User: The target is a nuclear transport factor 2 family protein from Paenibacillus.

Target sequence: MVDVQLFLRRYNEVWNEPDAERRRRRIAELWTEEGAHYMETNAFVGHVAIEDRIRSTYERYVGTGEYIFEIDSSFNYHHDAVRLRWFMVPQSGGNVVAAGTVFILLDQYGRIQTDYQFSDAI

Starting minibinder: MSEEKKEELKEILKKALGMTEEQAEAGLELLIKQRGALSEAAMIQFGFFFPDAKDDPEALLEVIERVKQ

Predicted starting complex, target first:
Amino acid sequence: MVDVQLFLRRYNEVWNEPDAERRRRRIAELWTEEGAHYMETNAFVGHVAIEDRIRSTYERYVGTGEYIFEIDSSFNYHHDAVRLRWFMVPQSGGNVVAAGTVFILLDQYGRIQTDYQFSDAI
Amino acid sequence: MSEEKKEELKEILKKALGMTEEQAEAGLELLIKQRGALSEAAMIQFGFFFPDAKDDPEALLEVIERVKQ
């Protein structure tokens, strides 16, 4: 059965991962080969596209030392679907600067087939 | 607007939207022309969810409209 708490930890960690090789490996563990990461105006399909999105996001917000991504402790999981909320927070402390909700459809092995990123009001 | 404030706004554009210095200078001109309110959090929120905004002046106008609300 899927260990949802381990999945959530790994999902959060990949967005904060500074090492390119470890990031690629984690993405291949998390998404199926045809896996898709959807945003309102962008689709990232397959490991290469997903890695490019995660790498550029890391470099812009986390790799600068300015922010970090954190998952809300609450989540919903049923029928191989996960709903989680995340926050981008300053590493120096302070108020949340971005938030989103991700809806995730897993395969029978607990890998992401599709995930949908939604903007949340702060 | 003071030169100090302009430099602050350019740094926000570079940080939040991933703009180069040249893109931030053009973006600053649009922000000043539109008299838009700036919020670092709103700009970061927009930049995260619209990663290509740095490359599209019309997307920057959308940021301005959303910040005004």

All structures and effects on binding here are computed predictions, not measurements.

Which way does G47M, in the binder's third helix, move predicted binding?

Advisor: The starting design has no reliable placement on the target, so Gly47 has no assignable contacts. Predicted binding deteriorates. The variant cannot be placed either, leaving the cause unclear.

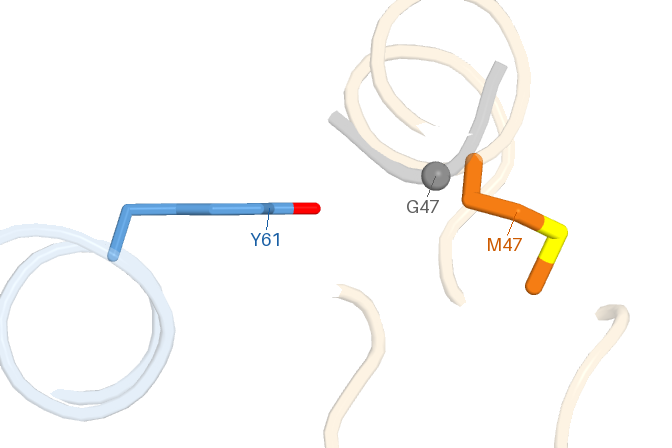
G47M near target Tyr61, with the old side chain gray, the new one orange and target residues blue. Throughout, dashed lines are the polar contacts of just the one model drawn; the text follows the consensus of the predictions, so the two can differ.

User: Could A41S, in the same helix, strengthen binding?

Advisor: Ala41 likewise has no known partners. Predicted binding stays about level, and the added hydroxyl does not settle the pose.

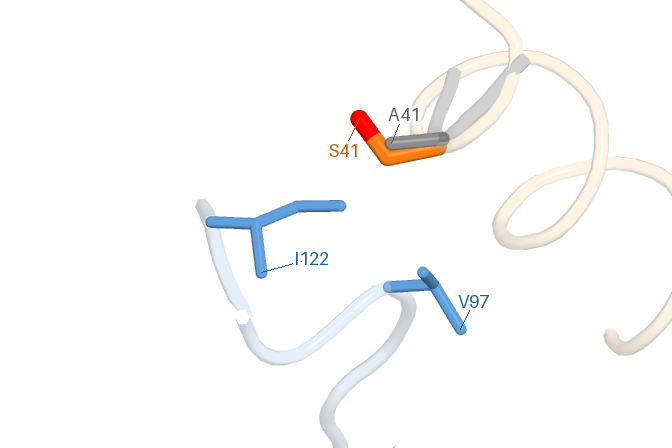
A41S beside target Val97 and Ile122.

User: Tell me what Q34N does to affinity.

Advisor: Gln34, in the second helix, also lacks assignable contacts. The mutation raises predicted affinity, and this becomes the working design. The binder now takes a definite pose, but the shorter amide makes no lasting target contact, so contacts do not explain the gain.

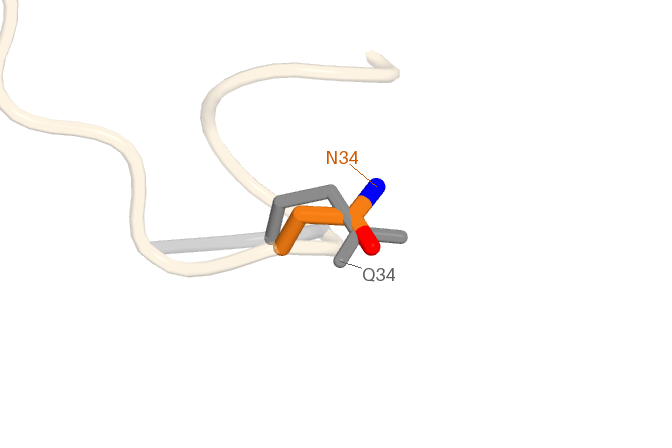
Q34N, with no target residue close enough to draw.

User: Does Q23E make the binder less effective?

Advisor: Gln23, in the second helix, has no persistent partner. The variant is predicted to be less effective. Glu23 finds no partner either, although binder Gly47 gains a backbone hydrogen bond to target Tyr61. The added negative charge may be unfavorable, but no contact shows why.

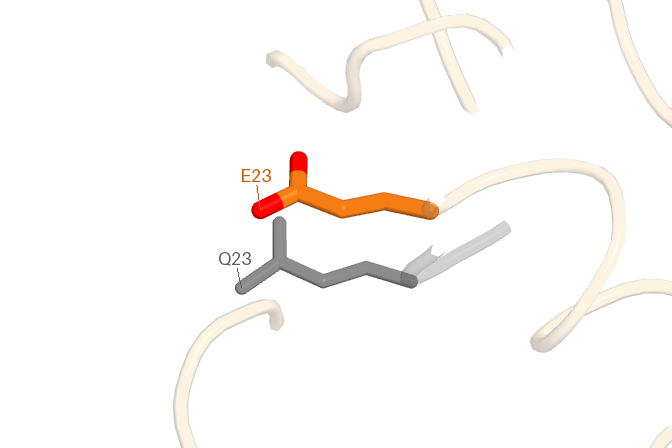
Q23E, with no target residue in drawing range.

User: In which direction does L17W shift binding?

Advisor: Leu17, in the first helix, hydrogen-bonds through its backbone to target Arg60. Modelled binding weakens, and the pose becomes uncertain. The bulky indole may disturb how this helix sits.

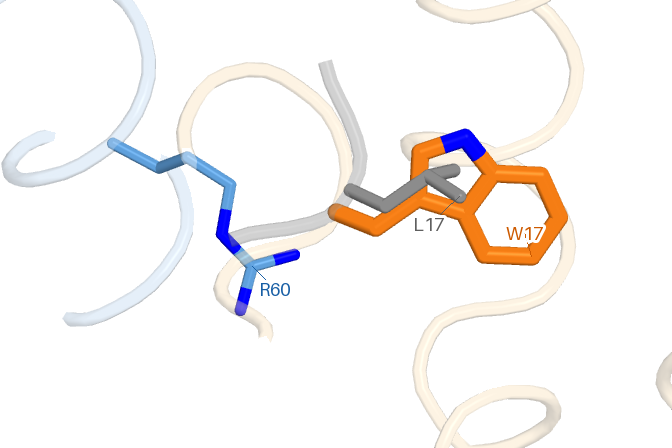
L17W near target Arg60.

User: Could F49L boost binding?

Advisor: Phe49, in the third helix, rests against target Met39, Trp86, Ala99, Gln117, Phe118 and Ser119. Predicted binding falls sharply, and no dependable pose remains. Leucine is still hydrophobic, but probably cannot fill this site as a flat phenyl ring does.

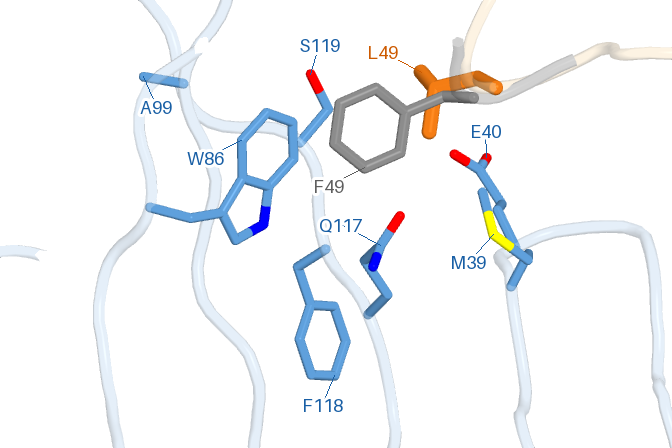
F49L among target Met39, Trp86, Ala99, Gln117, Phe118 and Ser119.

User: What does R35A do to affinity?

Advisor: Arg35, in the loop after the second helix, has no consistent target contact. The mutation lowers predicted affinity and leaves the placement unresolved. Arginine might support the binder's fold or charge balance, but the contacts offer no explanation.

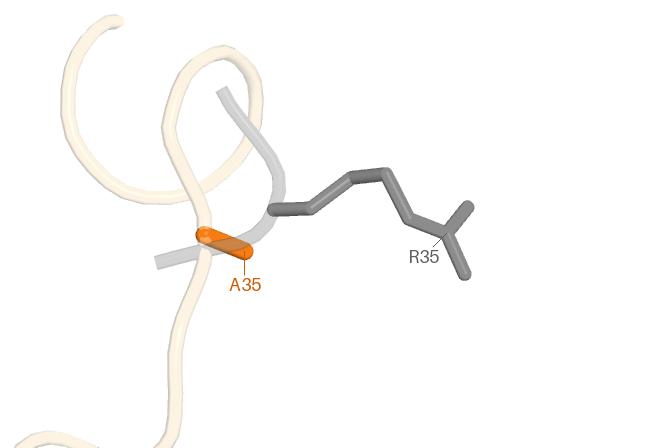
R35A, with no target residue near enough to show.

User: Is the binder less effective with A37S?

Advisor: Ala37, in that same loop, holds no lasting contact. The variant is predicted to be about equally effective. Ser37 finds no partner, and a new salt bridge from binder Arg66 to target Glu40 brings no evident benefit. The working design still carries only Q34N.

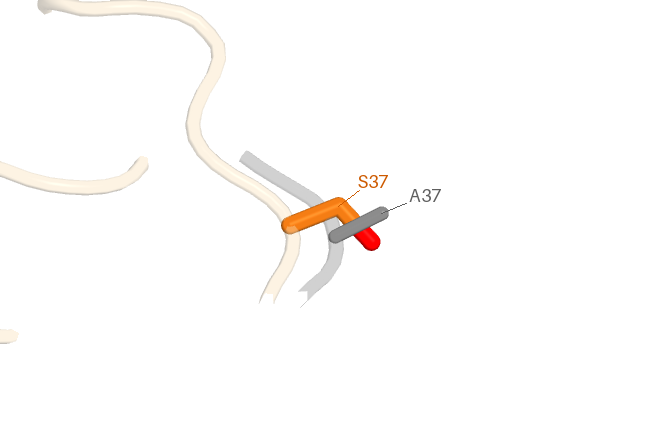
A37S, with no target residue close enough to appear.

User: For F48L, which way does binding go?

Advisor: Phe48, in the third helix, lies against target Trp15, Met39, Thr57, Tyr61, Phe69, Trp86 and Gln117, with backbone hydrogen bonds to Arg53 and Tyr61. Predicted binding deteriorates. Leucine keeps the Arg53 bond and touches target Tyr61, Phe69, Trp86 and Met88, but loses the rest, while binder Ile44 loses target Met88. The smaller side chain seems to underfill this aromatic pocket.

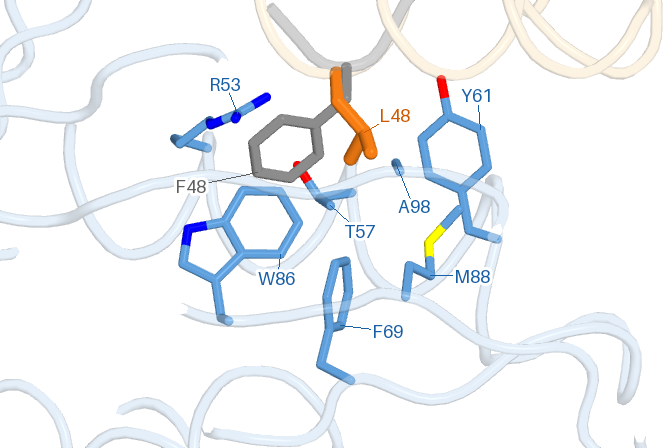
F48L among target Arg53, Thr57, Tyr61, Phe69, Trp86 and Met88.

User: Could F49W strengthen binding?

Advisor: This again replaces the ring lying against target Trp86 and the Gln117 to Ser119 strand. Predicted binding drops steeply, with no trustworthy pose. Since both leucine and the larger tryptophan fare badly, the site probably selects for size and shape.

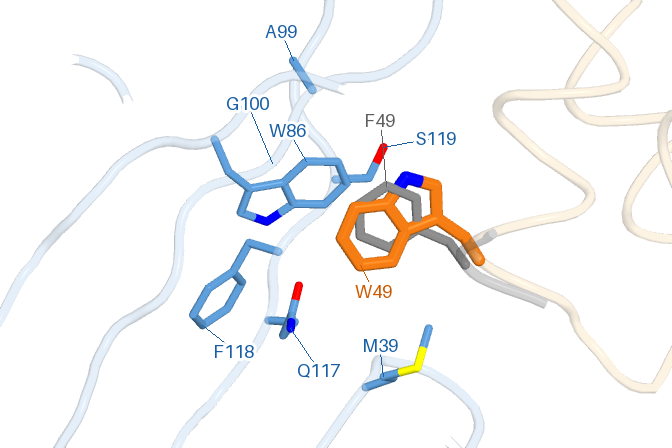
F49W among target Met39, Trp86, Ala99, Gln117, Phe118 and Ser119.

User: Tell me how E40K affects affinity.

Advisor: Binder Glu40, in the third helix, hydrogen-bonds to target Tyr67 but sits near the like-charged target Glu66. Predicted affinity rises greatly, and E40K joins the working design.

Lys40 only grazes Tyr67, while contacts shift elsewhere. Binder Gln23 meets target Thr41, binder Ala26 meets target Glu40, and binder Lys33 bonds to the backbone of target Ser119. Binder Lys15 loses its packing and salt bridge with target Glu66, and binder Ala16 its backbone bond to target Tyr61. Replacing a repelled charge with a flexible, positive side chain plausibly lets the binder reseat.

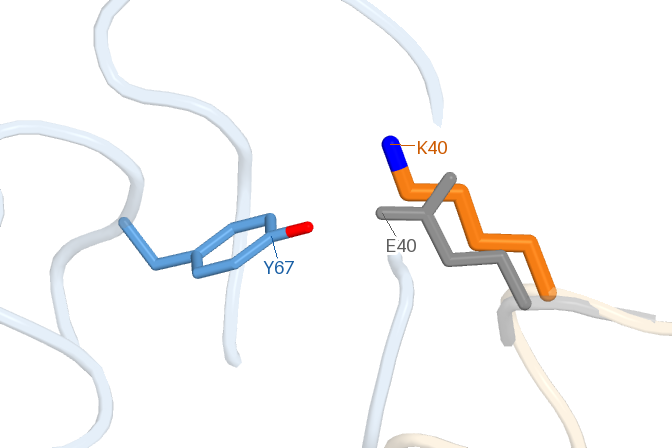
E40K beside target Tyr67.

User: Does K40I make the binder less effective?

Advisor: Lys40 has just that glancing contact with target Tyr67. The variant is predicted to be far less effective and cannot be placed reliably. Removing the acid is apparently not enough: the positive charge may matter, or a β-branched hydrophobic residue may suit this helical position poorly.

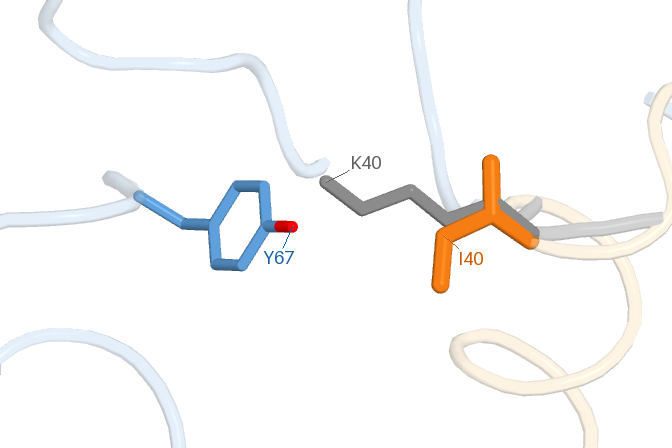
K40I near target Tyr67, with the variant laid onto the earlier design's pose.

User: Which direction does binding take with E22A?

Advisor: Glu22, in the second helix, leans on target Thr41. Predicted binding shows essentially no change. Alanine only brushes Thr41, suggesting that this contact contributes little.

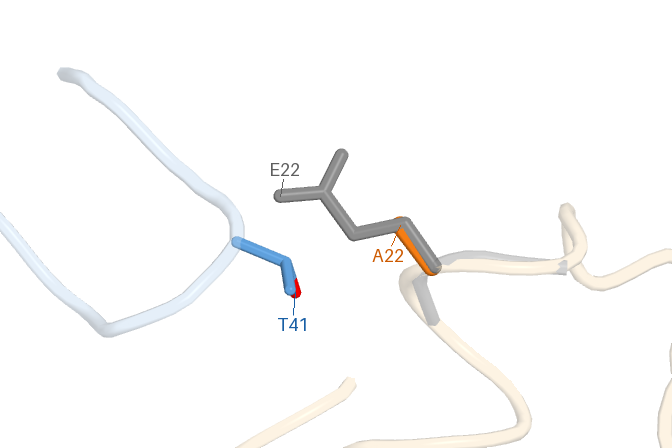
E22A beside target Thr41.

User: Could I44W boost binding?

Advisor: Ile44, in the third helix, nestles among target Tyr61, Tyr67, Met88 and Val97. Predicted binding is greatly reduced. Tryptophan adds a hydrogen bond to Tyr67 and keeps the packing except with Met88, while binder Pro51 loses target Arg53. The indole is probably too large to sit as deeply.

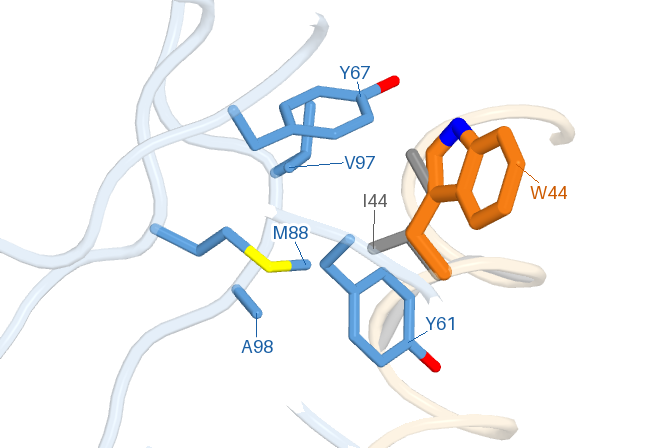
I44W among target Tyr61, Tyr67, Met88, Val97 and Ala98.

User: What happens to affinity with F49P?

Advisor: In the working design, Phe49 contacts target Trp86, Ala99, Gln117, Phe118 and Ser119. Proline lowers predicted affinity drastically, and the pose is no longer well defined. Like the other replacements, it gives up the phenyl ring's fit, and it may also distort the helix.

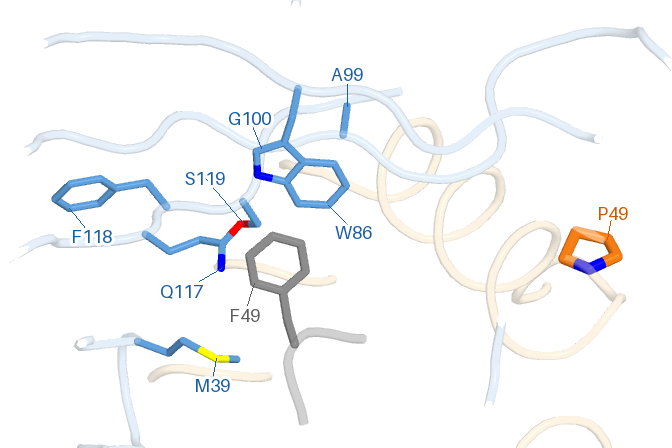
F49P, laid onto the earlier design's pose, near target Trp86, Ala99, Gln117, Phe118 and Ser119.

User: Does A41V leave the binder less effective?

Advisor: Ala41 touches target Val97. The variant is expected to be about as effective. Valine also reaches target Ile122, but binder Ala37 loses that residue, and binder Ile44 loses target Tyr61 and Tyr67. The gains and losses may cancel.

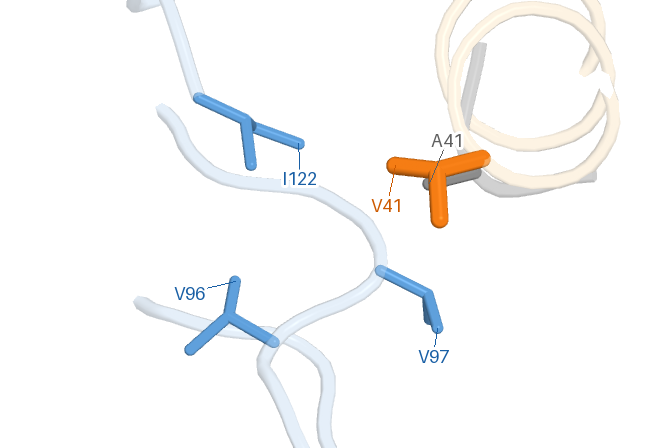
A41V beside target Val96, Val97 and Ile122.

User: For Q45M, which way does binding move?

Advisor: Gln45, in the third helix, lies against target Ala98 and Ile122 and hydrogen-bonds to the backbones of Ala99 and Asp120. Predicted binding deteriorates severely, leaving no credible pose. Methionine is similar in size but lacks the amide, so those bonds are probably important.

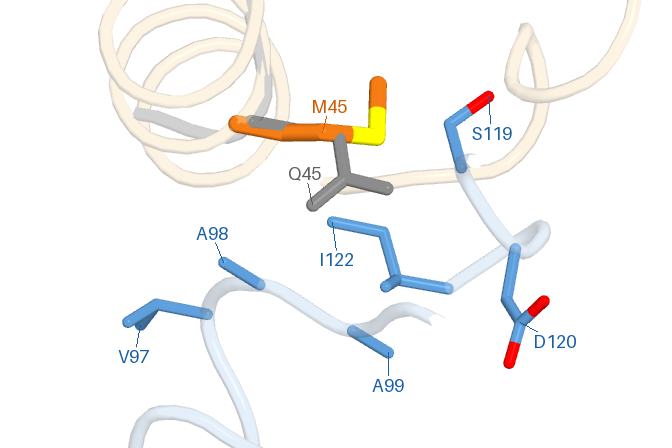
Q45M, laid onto the earlier design's pose, near target Ala98, Ala99, Asp120 and Ile122.

User: Could N34Q strengthen binding?

Advisor: Asn34 now hydrogen-bonds to the backbone of target Ile122. Predicted binding stays about level. Glutamine keeps that bond, adds one to the backbone of target Asp120, and touches Ala121 and Ile122. Binder Leu30 and Gln45 gain contacts with target Ser119, while binder Lys33 loses a bond to it. Binder Ala37 and Pro51 lose target Ile122 and Arg53, respectively. With Lys40 present, either amide seems to serve, so Asn34 stays.

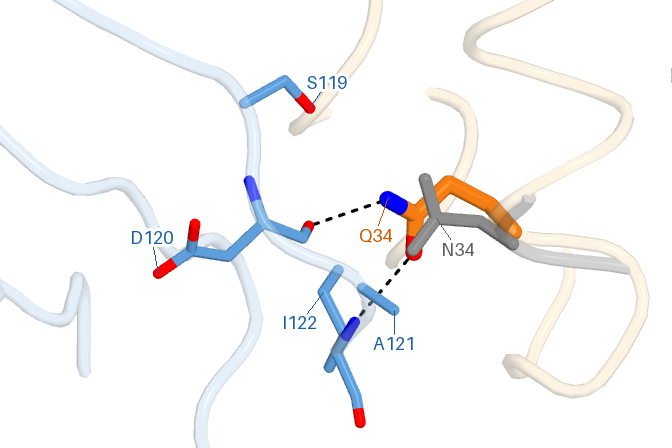
N34Q beside target Ser119, Asp120, Ala121 and Ile122.

User: Which design is best overall, and what does this target want?

Advisor: The best is Q34N+E40K, predicted to bind far better than the start, with a well-defined interface.

Final sequence: MSEEKKEELKEILKKALGMTEEQAEAGLELLIKNRGALSKAAMIQFGFFFPDAKDDPEALLEVIERVKQ

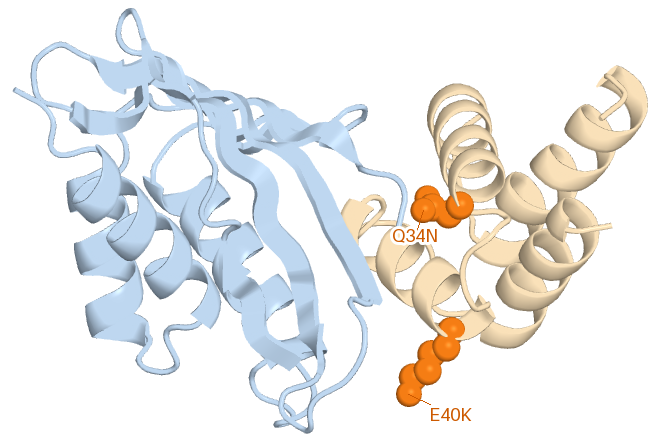
The final complex, with the target pale blue, the binder pale orange and the side chains that differ from the start as orange spheres.

The predictions favor an interface carried by the binder's third helix. They favor phenylalanine at 48, among target Tyr61, Phe69 and Trp86, and at 49, against target Trp86 and Gln117 to Ser119. Position 44 suits a compact hydrophobe such as isoleucine, and 45 a glutamine that bonds to the target's backbone. Lysine is preferred at 40, on the side facing target Glu66 and Tyr67. Either amide serves at 34 in that setting, and binder positions 22, 37 and 41 tolerate the small residues tried.

The predictions disfavor replacing either phenylalanine, tryptophan at 17 or 44, methionine at 45, and glutamate or isoleucine at 40. For less clear reasons, they also favor keeping binder Gln23, Arg35 and Gly47.